# Single and Paired Changes in a Nanobody Against a DUF2884 Domain-Containing Protein

The target is a DUF2884 domain-containing protein from Enterobacterales: MNLRNVAVALFFVAGSANASPSFDCAVMPKDDLRITSEFVEVAGSNGLMVIYPDGSLFQNEKSATLTPQQQELAKKYQATVRRDVPWLRTETGAKLQDSRKVLDKVVIEAFGKESNILNRLSRLEKDLNQQMDRVVSIEPNNITFHAQAIKEVEAKGREIVESSLGGMLQDSINELGKKQLLAAAGGDSKKALGGLLGSLDGFQKIIDQEWKQQEAAFTQFGQQACSKITQMENQRVELINALKK

The starting design is a nanobody, numbered sequentially from its first residue: QVQLVESGGGSVQAGGSLRLSCAASGQNFEVHLWGWFRQAPGKEREGVAALIVGNGDTYYADSVKGRFTVSLDNAKNTVYLQMNSLKPEDTALYYCAAIVFLRGASVPDIWRTYWGQGTQVTVSA

Structure prediction before any mutation:
């Protein structure tokens, strides 16, 4: 049985790291961000920068005197962060939900509505969302981005996915084995054993077919996420360089 | 990346016993299901016995029930088939199969079914 596509889709769509075979982003954010209705706070190697919607800013608690060009760069960076950081979290969650709907349909068709695999998929989605919240948290008037959490979340997310896939395999074998045992009570035990292997192979093929339909959409999402991360980093560097001059 | 190797086949007279072994070798894997199959000349391959690792459930073909017993040494990744009261119709090439979870593999190859090369069992009248 091959459920690899489920795990890749759920984890790599959620992650901003370069762990995905179909996702390769050279730019990794390094600064922590906090976004409120009043400002964007940037905490990084250059200290603490607070940027207001009009582009005025404080660097390390000191008001900066900006040229009009510098203020425009700050305004642009602040607006980009405010737009795109929530997008990354919301769209990752939406892609997880889309994948969950497809997988639920496949599991129901193969094992029925009472399958424990559905419960395992629900726990997997919840656990991955909790890991994504450690990188980007959306609270009322307080959106945070924690760059330093990315590596741990990637590692933990991969661990969660792998454990869940192992459990799904075990559930599939147990549930199909129970069905085949009942068929063997009907007097065809040799057919029951071959039927178990055939049913697991059939389930794996359906999963592979559904993943192939989704693969392009997840690749496109990863490219969009990398583009937004790259744009934010380029604007941050441009702003920092302009401020030092 | 996982290999299955059967052993313990041979020739025996009807009423005799044989014990087959199948060992899985490789790195970073877990077996979740073991199966024994057999194929007599000119016949289709048929299931003989299976063992689910997680819960220990076993399954047997009707033709071997009560005579054959499947057991597991999970620490050695080795499944056994104890065959008692052998009959000439048990003559076949016996294969082990395993459904394997591959730890740390790229997602596309997390689950795979492996087959051994087979070991011959011959039961003379």
């Amino acid at each position: 049985m091959n459920l690899r596509n489920v795990a890749v889709a759920l984890f790599f769509v959620a992650g901003s790291a370069n762990a995905s075979p179909s996702f390769d982003c050279a730019v990794m954010p390094k600064d922590d961000l906090r976004i409120t209705s009043e400002f964007v706070e940037v905490a990084g190697s250059n200290g603490l920068m607070v940027i207001y919607p009009d582009g005025s800013l404080f660097q390390n608690e000191k008001s900066a005197t900006l040229t009009p060009q510098q203020q425009e760069l700050a305004k642009k960076y602040q607006a980009t962060v405010r737009r795109d950081v929530p997008w990354l979290r919301t769209e990752t969650g939406a892609k997880l939900q889309d994948s969950r709907k497809v997988l639920d349909k496949v599991v129901i068709e193969a094992f029925g509505k009472e399958s424990n695999i559905l419960n395992r998929l629900s726990r997997l989605e919840k656990d991955l969302n909790q890991q994504m919240d450690r990188v980007v948290s959306i609270e009322p008037n307080n959106i945070t981005f924690h760059a330093q959490a990315i590596k741990e979340v990637e590692a933990k997310g991969r661990e969660i996915v792998e454990s869940s896939l192992g459990g799904m395999l075990q559930d599939s074998i147990n549930e199909l084995g129970k069905k085949q045992l009942l068929a063997a009570a009907g007097g065809d035990s040799k057919k029951a054993l071959g039927g178990l292997l055939g049913s697991l192979d059939g389930f794996q093929k359906i999963i592979d077919q559904e993943w192939k339909q989704q693969e392009a959409a997840f690749t496109q999402f990863g490219q969009q996420a990398c583009s937004k991360i790259t744009q934010m980093e380029n604007q941050r560097v441009e702003l920092i360089n302009a401020l030092k001059k | 990346q996982v290999q299955l190797v059967e052993s313990g086949g041979g020739s025996v007279q009807a009423g005799g016993s044989l014990r087959l072994s199948c060992a899985a070798s490789g790195q970073n894997f877990e077996v979740h299901l073991w199966g024994w199959f057999r194929q007599a000349p000119g016949k289709e391959r048929e299931g003989v016995a299976a063992l689910i690792v997680g819960n220990g459930d076993t399954y047997y073909a009707d033709s071997v029930k009560g005579r054959f017993t499947v057991s597991l040494d999970n620490a050695k990744n080795t499944v056994y088939l104890q065959m008692n009261s052998l009959k000439p119709e048990d003559t076949a090439l016996y294969y082990c199969a395993a459904i394997v979870f591959l730890r740390g593999a790229s997602v596309p190859d997390i689950w795979r079914t492996y087959w051994g090369q087979g070991t011959q069992v011959t039961v003379s009248a």

Every structure and every verdict on binding given here is computed, not measured at the bench.

## 1. Pro108→Leu

The first variant carries Pro108→Leu in CDR3 and is predicted to be deleterious, so the starting design remains the template. In the template, Pro108 makes only slight contact with the target's Asn2 and Arg4. The variant has no reliably modelled complex, so there are no new contacts to compare. With so little contact to lose, the interface does not explain the result.

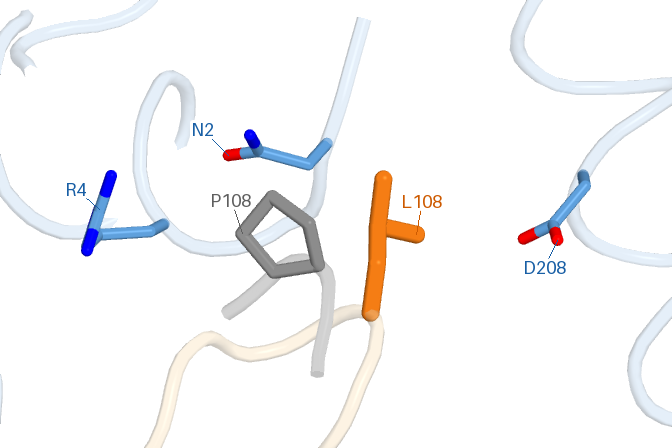
Close-up of Pro108→Leu near the target's Asn2, Arg4 and Asp208, with the old side chain gray, the new one orange and the target's residues blue. Throughout, dashed lines are the polar contacts of just the one model drawn; the description keeps to bonds found in a majority of the models.

## 2. Phe101→Arg

Phe101→Arg, also in CDR3, is predicted to be deleterious, and the template stands. Phe101 lies against the target's Glu162, Leu165, Gly166 and Leu169, a mostly greasy patch with one acidic residue at its edge. No dependable placement is predicted for the variant. Arginine could in principle attract Glu162, but a likely cost is putting a charge where an aromatic ring had covered the two leucines.

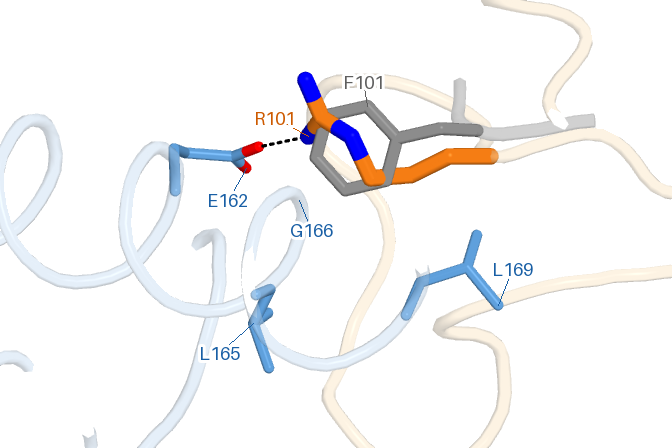
Close-up of Phe101→Arg beside the target's Glu162, Leu165, Gly166 and Leu169.

## 3. Ile52→Tyr/Gly104→Tyr

This variant combines Ile52→Tyr in CDR2 with Gly104→Tyr in CDR3. The pair is predicted to be strongly deleterious and is not carried forward. In the template, Ile52 rests against the target's Ile173, while the backbone of Gly104 hydrogen-bonds to the target's Glu162. Neither contact can be followed, because the variant's complex is not modelled with confidence. Both changes add a bulky ring, which may be hard to fit, but the pair does not show which one does the harm.

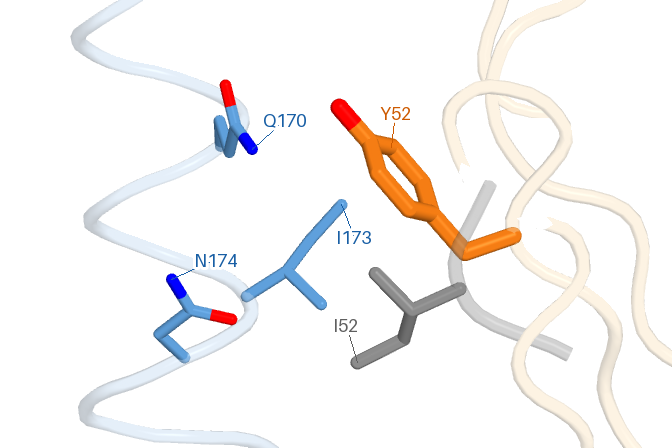
Close-up of Ile52→Tyr near the target's Gln170, Ile173 and Asn174.

## 4. Phe101→Glu

Phe101→Glu is expected to reduce affinity greatly, and the template is unchanged. The position is the one that faces the target's Glu162, Leu165, Gly166 and Leu169, and again the model offers no trustworthy arrangement of the variant. Glutamate gives up the greasy ring, as arginine does, and also brings a negative charge close to the target's own Glu162. That repulsion may be why this change is predicted to fare worse than Phe101→Arg.

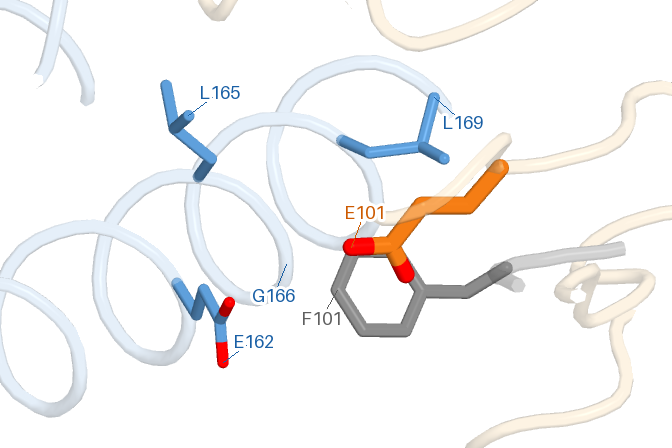
Close-up of Phe101→Glu beside the target's Glu162, Leu165, Gly166 and Leu169.

## 5. Leu33→Val/Phe101→Val

Here Leu33→Val in CDR1 joins Phe101→Val in CDR3. Together they are predicted to be strongly deleterious, leaving the template as it is. Leu33 sits against the target's Ile173 and Leu196; Phe101 covers Glu162, Leu165, Gly166 and Leu169. The variant's own contacts cannot be read with confidence. Valine is still greasy but smaller than either original, so lost contact area is a plausible cause. How the damage divides between the two positions is unknown.

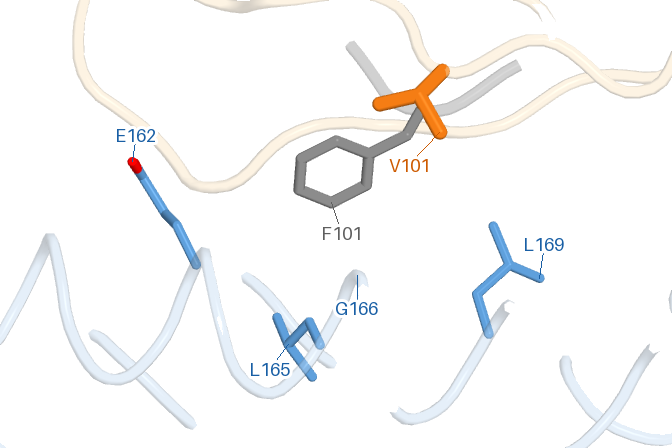
Close-up of Phe101→Val beside the target's Glu162, Leu165, Gly166 and Leu169.

## 6. Leu33→Arg/Gly104→Tyr

Leu33→Arg is paired with Gly104→Tyr, and the combination is predicted to be strongly deleterious. The template is retained. It places Leu33 against the target's Ile173 and Leu196, and ties the backbone of Gly104 to the target's Glu162. The variant yields no firm model of the complex. A charged arginine is poorly suited to greasy neighbors such as Ile173 and Leu196, which may contribute, although the tyrosine at position 104 could be equally responsible.

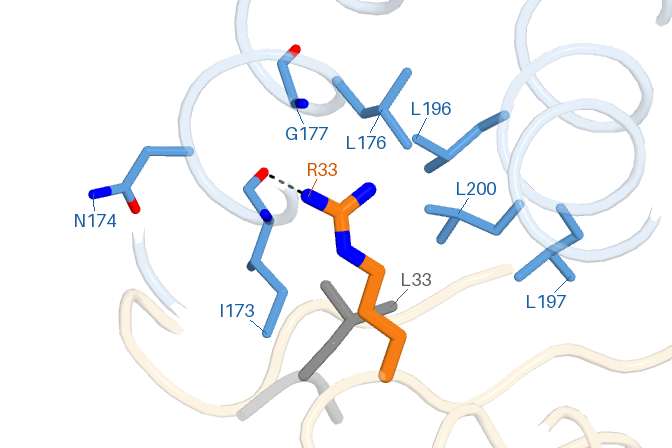
Close-up of Leu33→Arg near target residues including Ile173, Leu196, Leu197 and Leu200.

## 7. Asn55→Ser

Asn55→Ser, in CDR2, is predicted to be essentially neutral, and the template is kept. Asn55 hydrogen-bonds to the target's Asn174, whereas Ser55 has no lasting contact with the target. Elsewhere in the same loop, the backbone of Val53 gains a hydrogen bond to the target's Gln170. That new bond may offset the lost one, which would fit a level result.

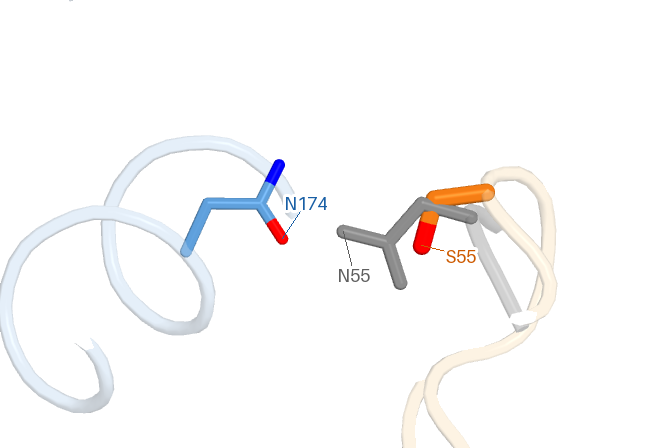
Close-up of Asn55→Ser near the target's Asn174.

## 8. Arg103→Pro

Arg103→Pro in CDR3 is also predicted to be neutral, with no change of template. Arg103 has only a marginal contact with the target's Glu162, and Pro103 keeps a similarly marginal one. Nearby, Phe101 no longer lies against Glu162. Arginine and glutamate carry opposite charges, but the model shows no salt bridge between them here, so there is probably little attraction to lose.

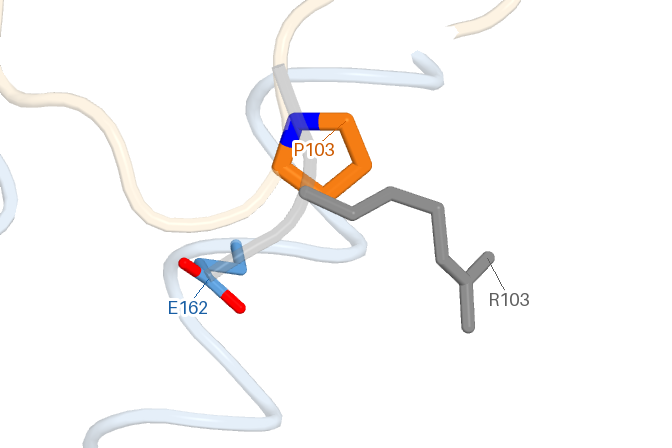
Close-up of Arg103→Pro near the target's Glu162.

## 9. His32→Leu/Ile52→Leu

This variant joins His32→Leu in CDR1 to Ile52→Leu in CDR2, and it is expected to reduce affinity. The template does not change. His32 rests against the target's Leu169 and Ile173 and hydrogen-bonds to Gln170, while Ile52 touches Ile173. No settled complex is predicted for the variant. Leucine cannot make histidine's side-chain hydrogen bond, a possible reason for the loss, but the Ile52 change is not excluded as a cause.

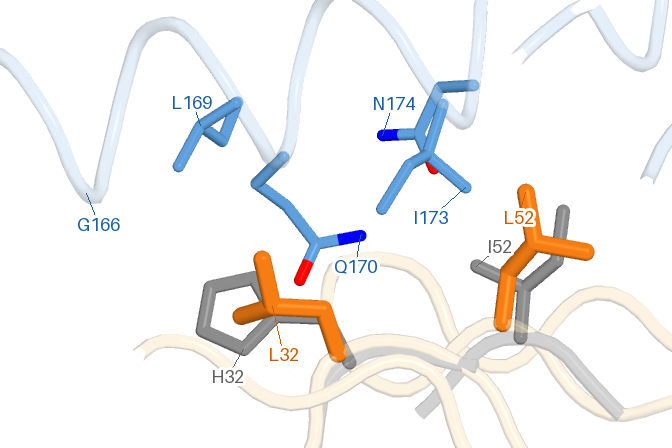
Close-up of His32→Leu and Ile52→Leu near the target's Gly166, Leu169, Gln170, Ile173 and Asn174.

## 10. Ala50→Val/Ile99→Arg

Ala50→Val in CDR2 and Ile99→Arg in CDR3 are together predicted to be strongly beneficial, and this variant becomes the new template with both changes. Val50 still lies against the target's Leu193, as Ala50 did. Position 99 changes more: Ile99 touches the target's Leu169 and Leu197, whereas Arg99 forms a salt bridge with Asp201, hydrogen-bonds to the backbone of Leu200 and rests against that residue. The pairing of opposite charges is a likely contributor, but the whole pose also shifts and the two changes are not yet separated.

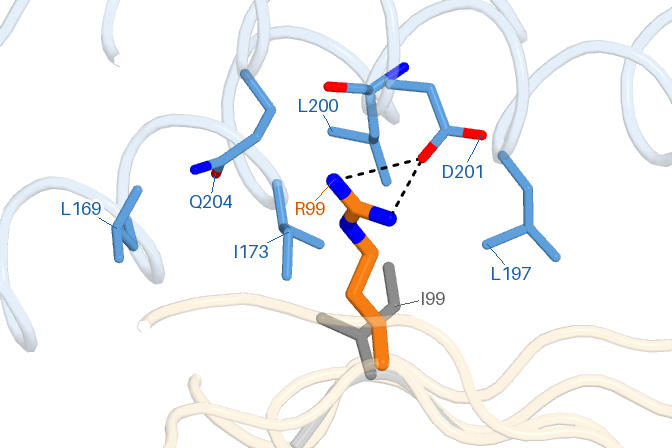
Close-up of Ile99→Arg near target residues including Leu169, Leu197, Leu200, Asp201 and Gln204.

## 11. Ile52→Lys/Phe101→Arg

Made in the new template, Ile52→Lys and Phe101→Arg are together predicted to be strongly deleterious, so neither is kept. In this template Ile52 still rests against the target's Ile173, and Phe101 lies against Glu162, Gly166 and Leu169. The variant's complex is not reliably placed. Each change swaps a greasy side chain for a positively charged one, which probably suits these surroundings badly, though the separate costs remain unknown.

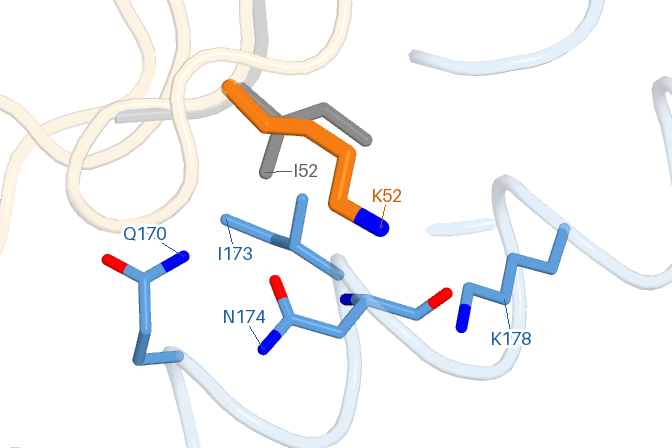
Close-up of Ile52→Lys near the target's Gln170, Ile173, Asn174 and Lys178, with the variant laid onto the earlier design's pose.

## 12. Ile52→Leu/Arg99→Gly

Ile52→Leu together with Arg99→Gly is predicted to be strongly deleterious, and the template holds. Arg99 supplies the salt bridge to the target's Asp201 and the contacts with Leu200; Ile52 touches Ile173. No convincing pose emerges for the variant. Glycine has no side chain with which to replace arginine's charge, a probable part of the loss, but the accompanying change at position 52 prevents a firm assignment.

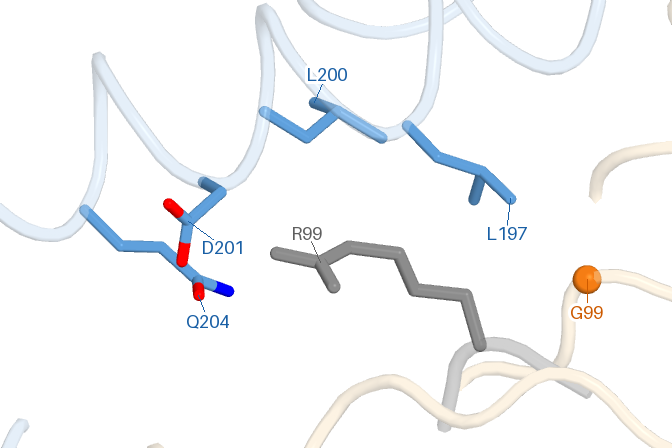
Close-up of Arg99→Gly near the target's Leu197, Leu200, Asp201 and Gln204.

## 13. Val107→Thr

Val107→Thr in CDR3 is predicted to be neutral, so the template is left alone. Val107 touches the target's Asp208 and Trp211, and its backbone hydrogen-bonds to Gln204. Thr107 keeps only a faint contact with Asn2. Other contacts rearrange: Trp111 gains a hydrogen bond to the backbone of the target's Leu165 and contact with Met168, while His32 loses contact with Gln170 and Ile173. These gains and losses may roughly cancel.

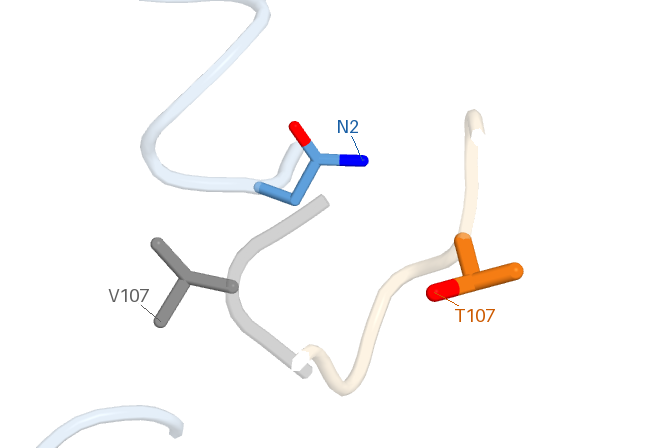
Close-up of Val107→Thr near the target's Asn2, with the old binder laid onto the new pose.

## 14. Gly104→Leu

Gly104→Leu, tested alone, is expected to reduce affinity greatly, and the template is unchanged. The backbone hydrogen bond from Gly104 to the target's Glu162 disappears, and Leu104 finds no stable contact of its own. His32 also loses the target's Ile173, Phe101 loses Leu169 and Val107 loses Trp211. Glycine has almost no bulk, so a likely explanation is that a larger side chain does not fit well here.

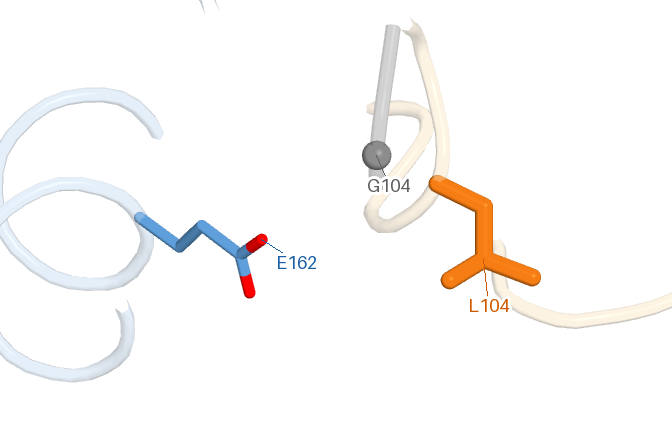
Close-up of Gly104→Leu near the target's Glu162.

## 15. Arg99→Lys

Arg99→Lys is predicted to be neutral, and the template keeps its arginine. Lys99 retains the salt bridge to the target's Asp201 and the contact with Leu200, gives up the hydrogen bond to the Leu200 backbone, and gains a hydrogen bond to Gln204 and contact with Leu169. Both side chains are long and positively charged, which probably explains why they are predicted to be interchangeable.

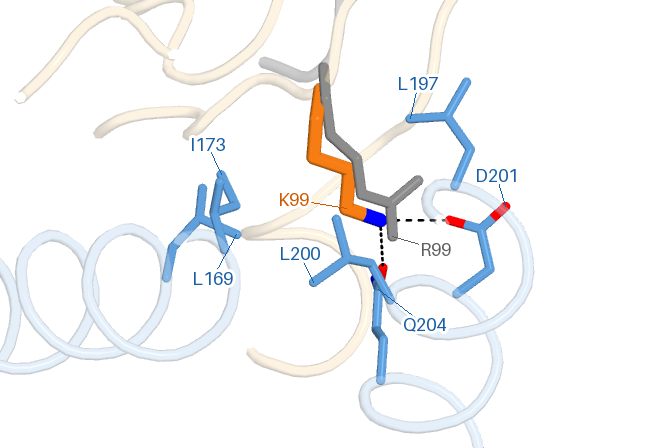
Close-up of Arg99→Lys near target residues including Leu169, Leu200, Asp201 and Gln204.

## 16. Val50→Ala

Val50→Ala restores the original residue in CDR2. It is predicted to be beneficial, and the variant becomes the template, now differing from the starting design only by Ile99→Arg. Ala50 still lies against the target's Leu193. Around it, Phe37 gains contact with Leu193 and Gly194, and His32 gains a hydrogen bond to Gln170, while Glu46 loses its salt bridge with Lys190. The smaller alanine may leave Phe37 more room to approach the target.

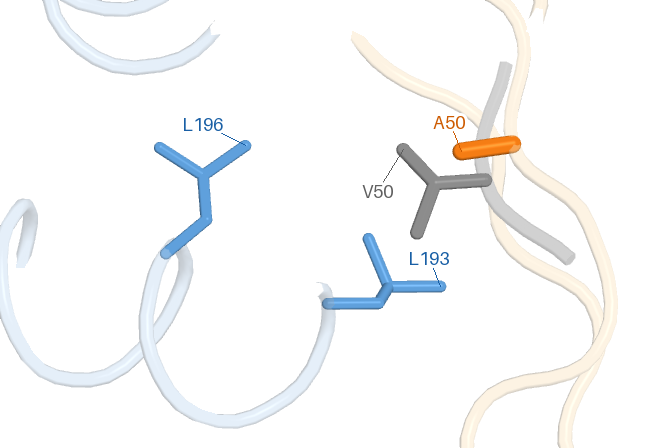
Close-up of Val50→Ala near the target's Leu193 and Leu196.

## 17. Val100→Ile/Arg103→Asn

Val100→Ile and Arg103→Asn, both in CDR3, are together predicted to be deleterious, so the template stays as it is. Ile100 keeps the same slight contact with the target's Leu169 that Val100 has, whereas Asn103 loses the weak contact with Glu162. His32 also exchanges its hydrogen bond to Gln170 for contact with Gly166. These modest shifts do not clearly explain the result, and the two changes are not separated.

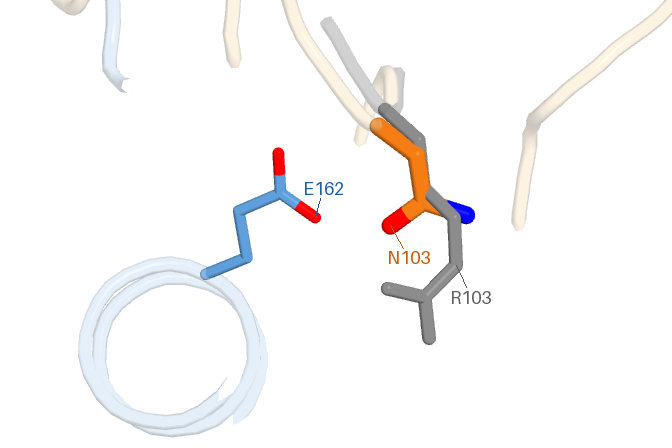
Close-up of Arg103→Asn near the target's Glu162.

## The best design

The best-ranked design is the starting nanobody with one change, Ile99→Arg. It is predicted to be a large improvement on the start, although its interface is modelled with only moderate confidence: QVQLVESGGGSVQAGGSLRLSCAASGQNFEVHLWGWFRQAPGKEREGVAALIVGNGDTYYADSVKGRFTVSLDNAKNTVYLQMNSLKPEDTALYYCAARVFLRGASVPDIWRTYWGQGTQVTVSA

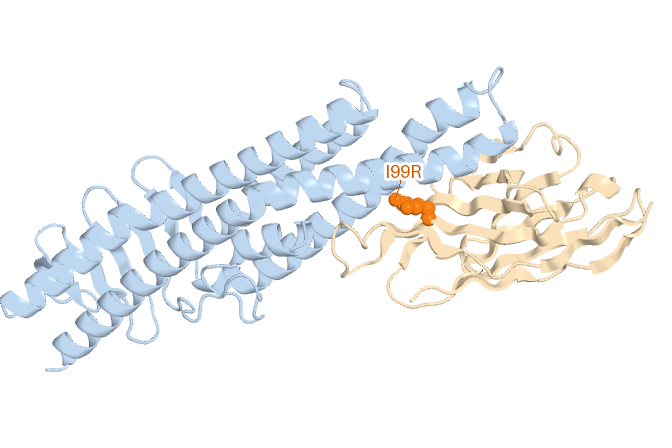
The whole final complex, with the target pale blue, the binder pale orange and the side chain that differs from the start, Arg99, shown as orange spheres.

## What this target wants from a binder

The predictions favor a largely greasy binding surface with a positive charge placed beside the target's Asp201. Position 99 supplies that charge: arginine and lysine are predicted to be equivalent there, and arginine far better than the original isoleucine. Position 101 favors phenylalanine against Leu165 and its neighbors. Arginine or glutamate alone is unfavorable there, and valine appears only in a poor pair.

Position 104 favors glycine. Leucine alone is strongly unfavorable, and tyrosine appears only in poor pairs, so bulk is best avoided. Position 50 favors alanine over valine, at least alongside Arg99.

Leu33 and Ile52 face the target's Ile173, and keeping both greasy is the cautious choice. The evidence is weaker, since every change at either position came in a pair, and even Ile52→Leu appears only in unfavorable ones. His32 likewise seems worth keeping for its contact with Gln170, although it was never changed alone. Trp111, which reaches Leu165, Met168 and Phe203 in the final model, was never changed at all.

Some positions look more forgiving: Asn55→Ser, Arg103→Pro and Val107→Thr are each predicted to be neutral. That tolerance applies only to the residues tried. Pro108→Leu is unfavorable despite Pro108's slight contact in the starting model, a reminder that a small contact does not guarantee a harmless change.